Engineer: The target is a DUF5405 domain-containing protein, with this sequence: MVGEIVIDARYAITLCEPTKFLNRIPNLVLNEIKFTKENERVLAVIAHYPTRVSLVNDLIHHRIYRSGINSISALVEETKRLAELCEKGFKDFHSPNLLPK

The starting minibinder is: QSLVEQFLHALERIESRDSALAREIREARISEADLVRVYLRYRRRRRRRAGRDGDDDGYLVFDDDEFIETLEEAIRRKR

Structure prediction before any mutation:
């Protein structure tokens, strides 16, 4: 694991190293934070993304699908909250050269 | 910021016009929950279509025609 960006209690972003199998692999990984029976923190991979925008967009939709949001104002508020947390996480990342665009 | 904002702007354009579509939305009594479902369904269609065409990021571009089609289907189901 090259680095981790914690978004909130539910989600974290990690960087995946490319394999020699592929010319280029999307290296941003969206993870759901879970705990084992022994209360050990683990990251469950949701998907890989080639850009920050694609990750943020799918994170927002993943959250909305799970939450049962059914009002436009709730959709807007949750979207803003997650986007701001992701933006802050990318901005504060200690090795910005490792982040895709 | 991206798709959600474009979705809201598309709704504003439709609602701000005295258009046949805006009238149909009001007459069918499309709720906010329905509109959220329209957005989510439109999103899934875009992702599937982009995947078939080999365009991994194509679903990030808002497609007015596909959104309107999805909205019109929701209106028909309410009638």
């Amino acid at each position: 694991m090259v680095g981790e960006i914690v978004i909130d209690a539910r989600y974290a972003i990690t960087l995946c190293e490319p394999t020699k199998f592929l010319n280029r692999i999307p290296n941003l990984v969206l993870n759901e934070i879970k705990f084992t029976k022994e209360n050990e923190r683990v990251l469950a991979v949701i998907a890989h993304y080639p850009t920050r925008v694609s990750l943020v967009n799918d994170l927002i939709h993943h959250r909305i699908y799970r939450s049962g949001i059914n009002s436009i104002s709730a959709l807007v508020e949750e979207t803003k909250r997650l986007a701001e947390l992701c933006e802050k996480g990318f901005k504060d990342f200690h090795s910005p050269n490792l982040l895709p665009k | 910021q991206s798709l959600v904002e474009q979705f809201l702007h598309a709704l504003e354009r439709i609602e701000s016009r005295d258009s046949a579509l805006a009238r149909e939305i009001r007459e069918a009594r499309i709720s906010e929950a329905d509109l959220v479902r329209v957005y989510l369904r439109y999103r899934r269609r875009r992702r599937r279509r982009a995947g078939r065409d080999g365009d991994d990021d194509g679903y990030l571009v808002f497609d007015d025609d596909e959104f309107i089609e999805t909205l019109e289907e929701a209106i028909r189901r309410k009638r």

Analyst: Every structure here is a prediction, and every outcome reflects how a computed interface scores, with nothing measured.

Engineer: The first mutant combines L35M and V36H in the binder's third helix. How does it do?

Analyst: It scores far below the starting design, which remains the current lead. Binder L35 only grazes target I72, while V36 rests against target N70 and S71. The mutant cannot be placed reliably on the target. A bulkier, more polar histidine may fit poorly where the valine sits, but the methionine could also contribute.

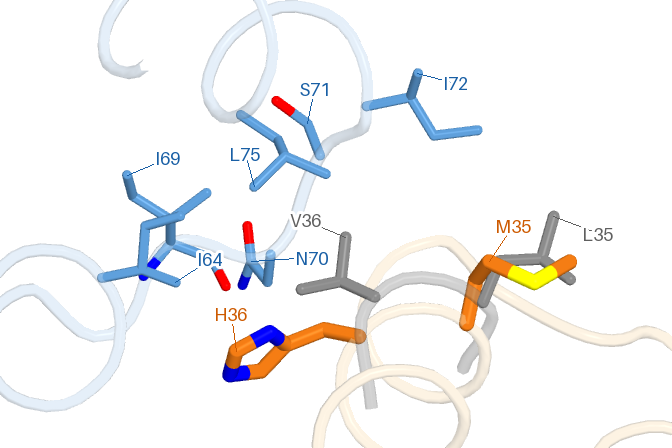
V36H and L35M are overlaid on the earlier pose near target N70, S71 and I72, with old side chains gray, new ones orange and target residues blue. In every panel, a dashed line is a polar contact in that particular model; the text follows the consensus of the predictions, so the two can differ.

Engineer: What about L60G, in a binder loop?

Analyst: That falls far below the current lead. The leucine lies against S54 and N57 on a target helix, and with glycine the binding mode becomes uncertain. Glycine removes the side chain and frees the backbone, so the loop probably loses both a contact surface and some rigidity.

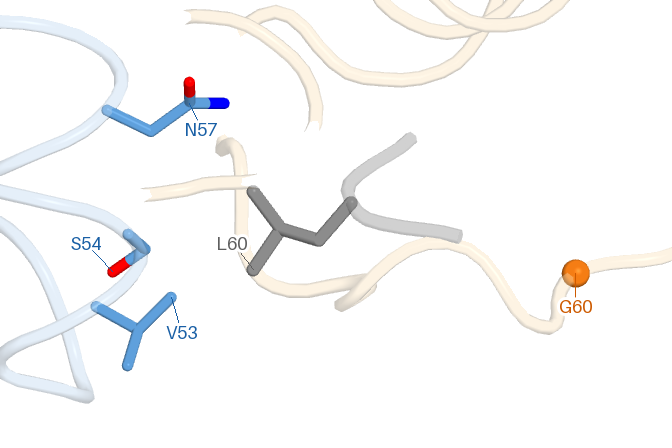
L60G is superimposed on the earlier pose beside target V53, S54 and N57.

Engineer: And Y39N together with D57V?

Analyst: The pair scores far below the current lead. Binder Y39, in the third helix, has no consistent target contact, and binder D57, in the loop, just brushes target P50 and S54. No dependable complex emerges. Such faint contacts don't explain the drop, and neither substitution is isolated.

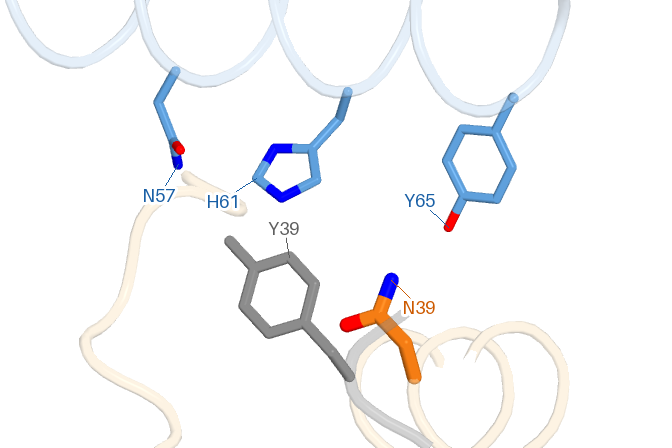
Y39N is overlaid on the earlier pose with target N57, H61 and Y65.

Engineer: How do A33G and V36S fare in the third helix?

Analyst: Together they land far below the current lead. Binder A33 sits against target N70 and makes a backbone-to-backbone hydrogen bond with it, and V36 covers N70 and S71. The mutant's placement is unresolved. Glycine could still make that bond but tends to destabilize helices, and serine offers less nonpolar surface than valine. Either might loosen the hold on this target loop.

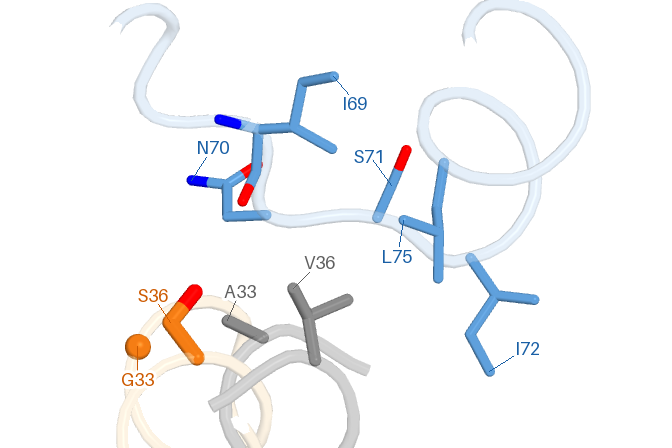
V36S and A33G appear on the earlier pose beside target I69, N70, S71 and I72.

Engineer: What does R47N do?

Analyst: It puts the design far below the current lead. Binder R47, in the third helix, forms a salt bridge with target D58, and the mutant has no trustworthy docking position. Asparagine is short and neutral, so the likely cost is the positive charge that reaches the aspartate.

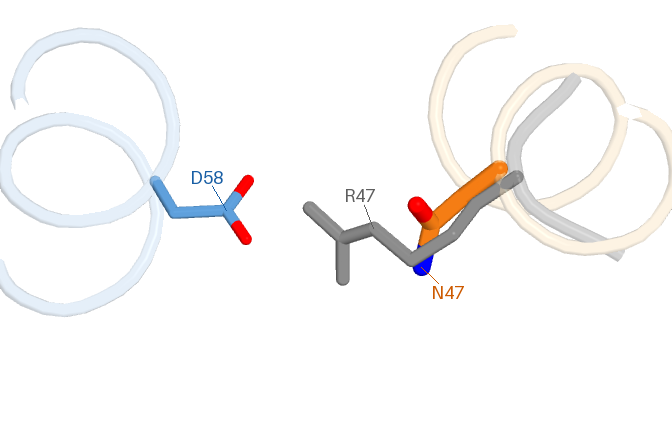
R47N is laid onto the earlier pose opposite target D58.

Engineer: Take L11F with Y59F.

Analyst: This mutant scores far below the current lead. In the binder's first helix, L11 lightly touches target I72, while Y59 in the loop skims target S54 and D58. The prediction settles on no clear arrangement afterward. One substitution adds bulk and the other removes a hydroxyl, but these marginal contacts don't reveal which matters.

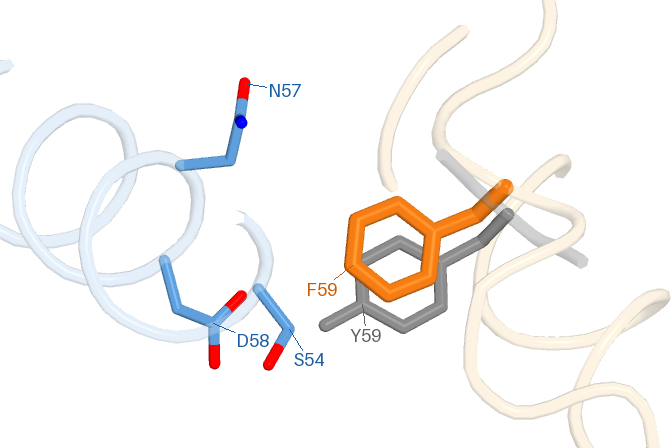
Y59F is shown with target S54, N57 and D58.

Engineer: And L11K alone?

Analyst: It scores below the current lead, though by less than that pair. The leucine's glancing contact with target I72 gives way to an uncertain complex. Lysine brings charge next to a hydrophobic residue, and it might also disturb the binder's own packing.

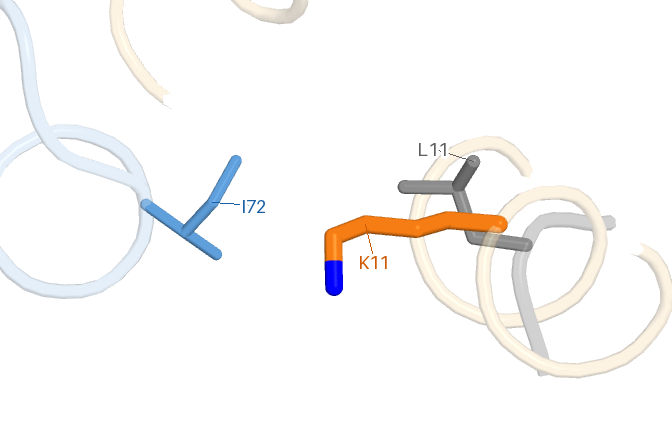
L11K is shown beside target I72.

Engineer: How about V4H, also in the first helix?

Analyst: The result is far below the current lead. Binder V4 nestles against L75 and T79 on a target helix, whereas the histidine version finds no convincing fit. This patch seems to suit a compact nonpolar side chain better than a larger polar ring.

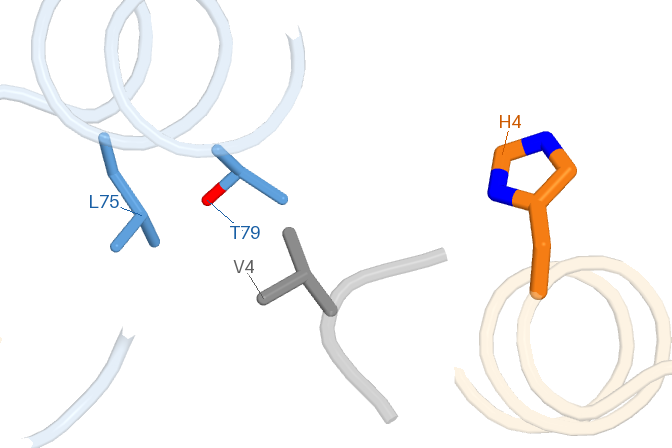
V4H is overlaid on the earlier pose next to target L75 and T79.

Engineer: What happens with S2T, near the binder's N-terminus?

Analyst: It scores far above the starting design and becomes the current lead. The serine makes only a fleeting contact with target N57, whereas the threonine settles against target T79. Threonine keeps the hydroxyl and adds a methyl group, which plausibly extends the contact surface beside binder V4.

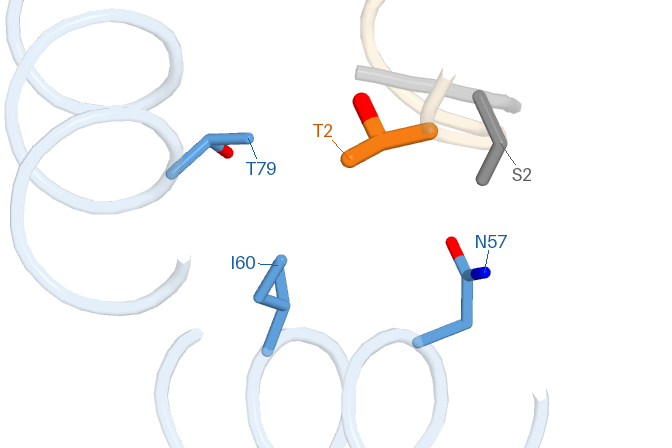
S2T is shown with target N57, I60 and T79.

Engineer: With T2 in place, what do L8V and V36I do?

Analyst: They score above the current lead, and both are carried forward. In the first helix, binder L8 leans on target V76, while the shorter V8 only skims I72 and V76. In the third, I36 keeps the valine's contacts with target N70 and S71 and also reaches I69, I72 and L75. Elsewhere, binder T2 gains target I60, while binder L3 and L40 lose their packing against target N57 and I64, respectively. Fuller hydrophobic contact at position 36 is an appealing explanation, but the gain belongs to the pair.

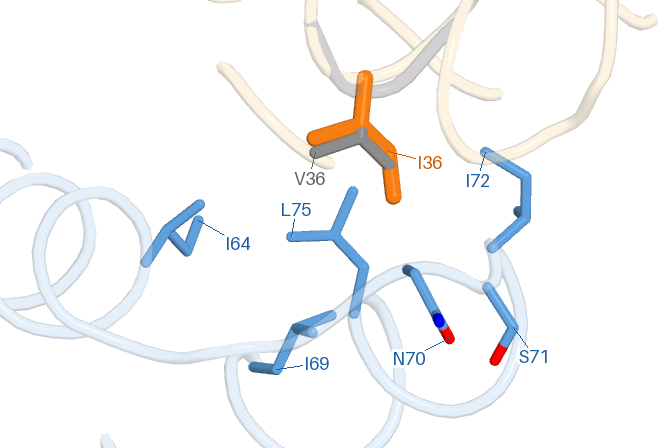
V36I is shown among target I69, N70, S71, I72 and L75.

Engineer: What is the outcome for F67A, in the binder's fourth helix?

Analyst: Far below the current lead. F67 has no lasting contact with the target, yet the alanine mutant cannot be docked with any certainty. Interface contacts don't account for that. The ring may support the binder's own fold.

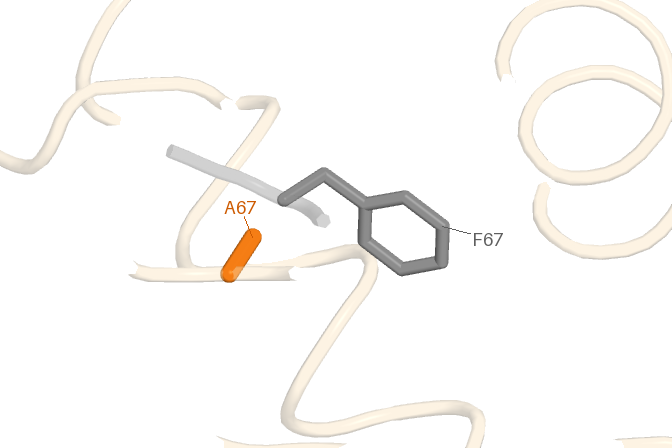
F67A is laid onto the earlier pose, with no target residue close enough to draw.

Engineer: Consider E32R with L60F.

Analyst: That combination drops far below the current lead. Binder E32, in the third helix, lies against target S71 and I72 and hydrogen-bonds to the I72 backbone, while binder L60 meets target S54 and N57. The mutant's position is left in doubt. Arginine cannot accept a hydrogen bond as a carboxylate does, and phenylalanine may crowd the loop's contact, so either could be responsible.

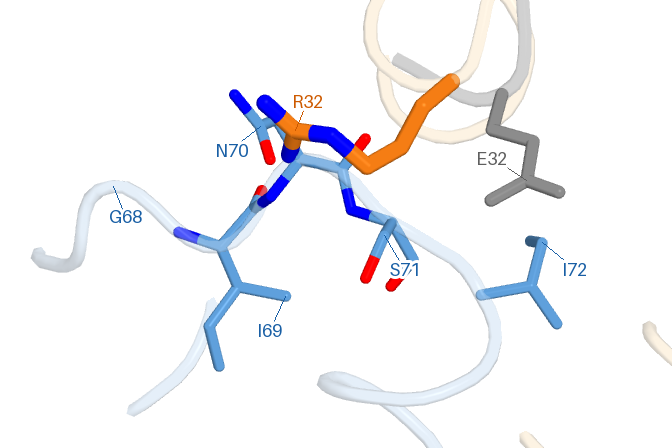
E32R is superimposed on the earlier pose near target N70, S71 and I72.

Engineer: And I14V, in the first helix?

Analyst: It scores about level with the current lead, which stays. Neither side chain contacts the target consistently, so trimming a carbon here appears tolerable. Binder L40 regains its contact with target I64, without evident benefit.

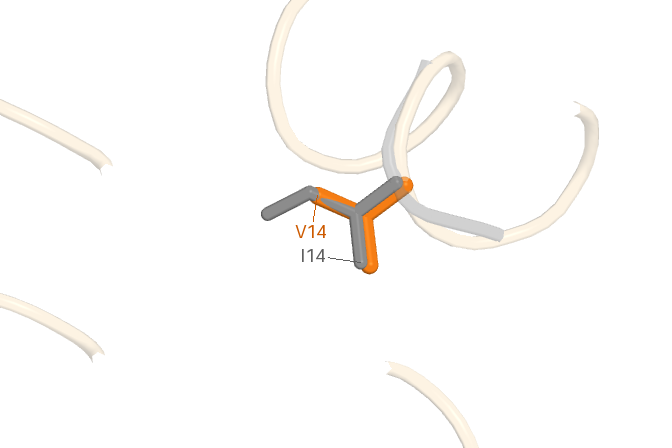
I14V is shown with no target residue near enough to draw.

Engineer: What about D57E in the binder's loop?

Analyst: The score is essentially unchanged, so it isn't kept. The aspartate merely brushes target P50, T51 and S54, while the longer glutamate lies against T51 and S54 and hydrogen-bonds to both. Those bonds may do little more than replace bonds to water.

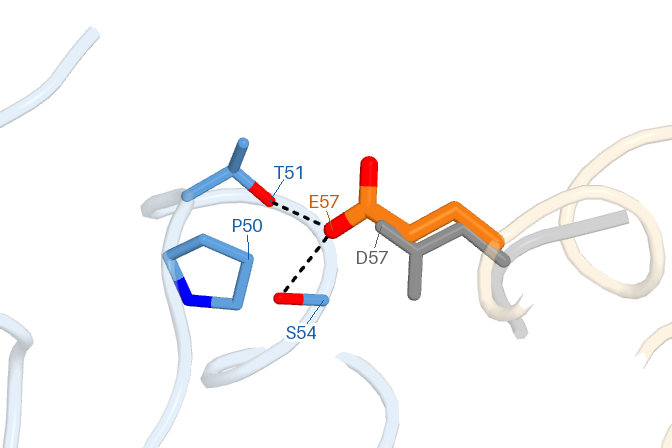
D57E is shown with target P50, T51 and S54.

Engineer: How does R47L compare?

Analyst: It ranks far below the current lead. The salt bridge to target D58 disappears, and the leucine rests on target N57 instead. Binder L35, Y39 and L40 pick up target I72, L75 and H61, respectively, but T2 loses target I60 and T79, and L3 loses a backbone hydrogen bond to N57. Together with R47N, this suggests that the charge pair helps position the binder and that the new packing cannot replace it.

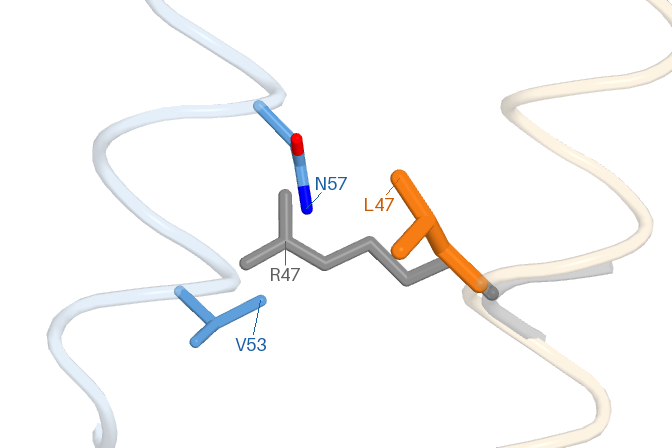
R47L is shown near target V53 and N57, with the old binder laid onto the new pose.

Engineer: And E32D?

Analyst: It roughly matches the current lead and isn't adopted. Like the glutamate, the aspartate sits against target S71 and I72 and hydrogen-bonds to the I72 backbone. Keeping the carboxylate seems to matter more than its exact reach.

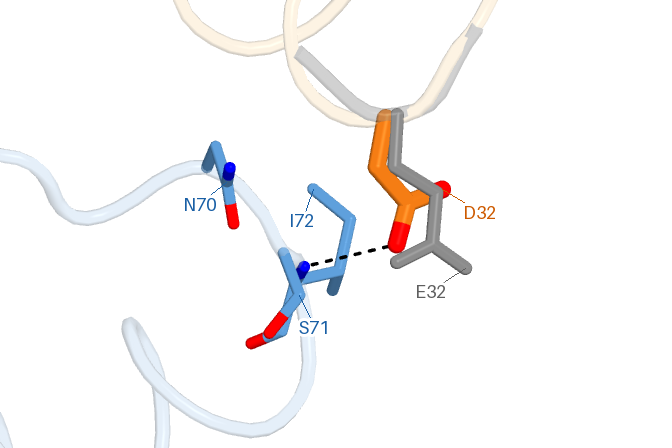
E32D is shown beside target N70, S71 and I72.

Engineer: Which design is best overall?

Analyst: The one carrying S2T, L8V and V36I. It scores far above the starting design, and its interface is predicted with confidence. Its sequence is: QTLVEQFVHALERIESRDSALAREIREARISEADLIRVYLRYRRRRRRRAGRDGDDDGYLVFDDDEFIETLEEAIRRKR

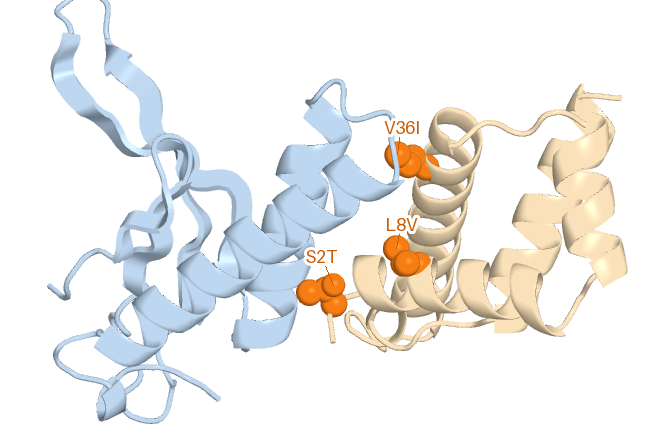
The whole final complex shows the target in pale blue, the binder in pale orange and the side chains that differ from the start as orange spheres.

Engineer: So what does this target want from a binder?

Analyst: The predictions favor compact, largely nonpolar side chains against target I60, I72, L75 and T79. Binder T2 and V4 supply these, with F7 adding an aromatic ring against I72 and L75. Threonine at position 2 is the clearest single gain.

Along target I69 to I72, they favor an acidic side chain at binder position 32 and the backbone hydrogen bond from A33 to N70. Isoleucine at 36 spans this stretch, though its benefit is seen only alongside L8V.

At target D58, they favor positive charge, provided by salt bridges from binder R43 and R47, with R43 also hydrogen-bonding to target H61. Nearby, binder L60 covers target S54 and N57, and the L3 backbone bonds to N57.

In the binder, the predictions argue against neutral replacements for R47, histidine at 4, lysine at 11, glycine at 60 and alanine at 67, even though F67 lies away from the target. Histidine or serine at 36 and arginine at 32 are suspect, but appear only in paired substitutions. Extra contacts alone, as with D57E, need not improve predicted binding.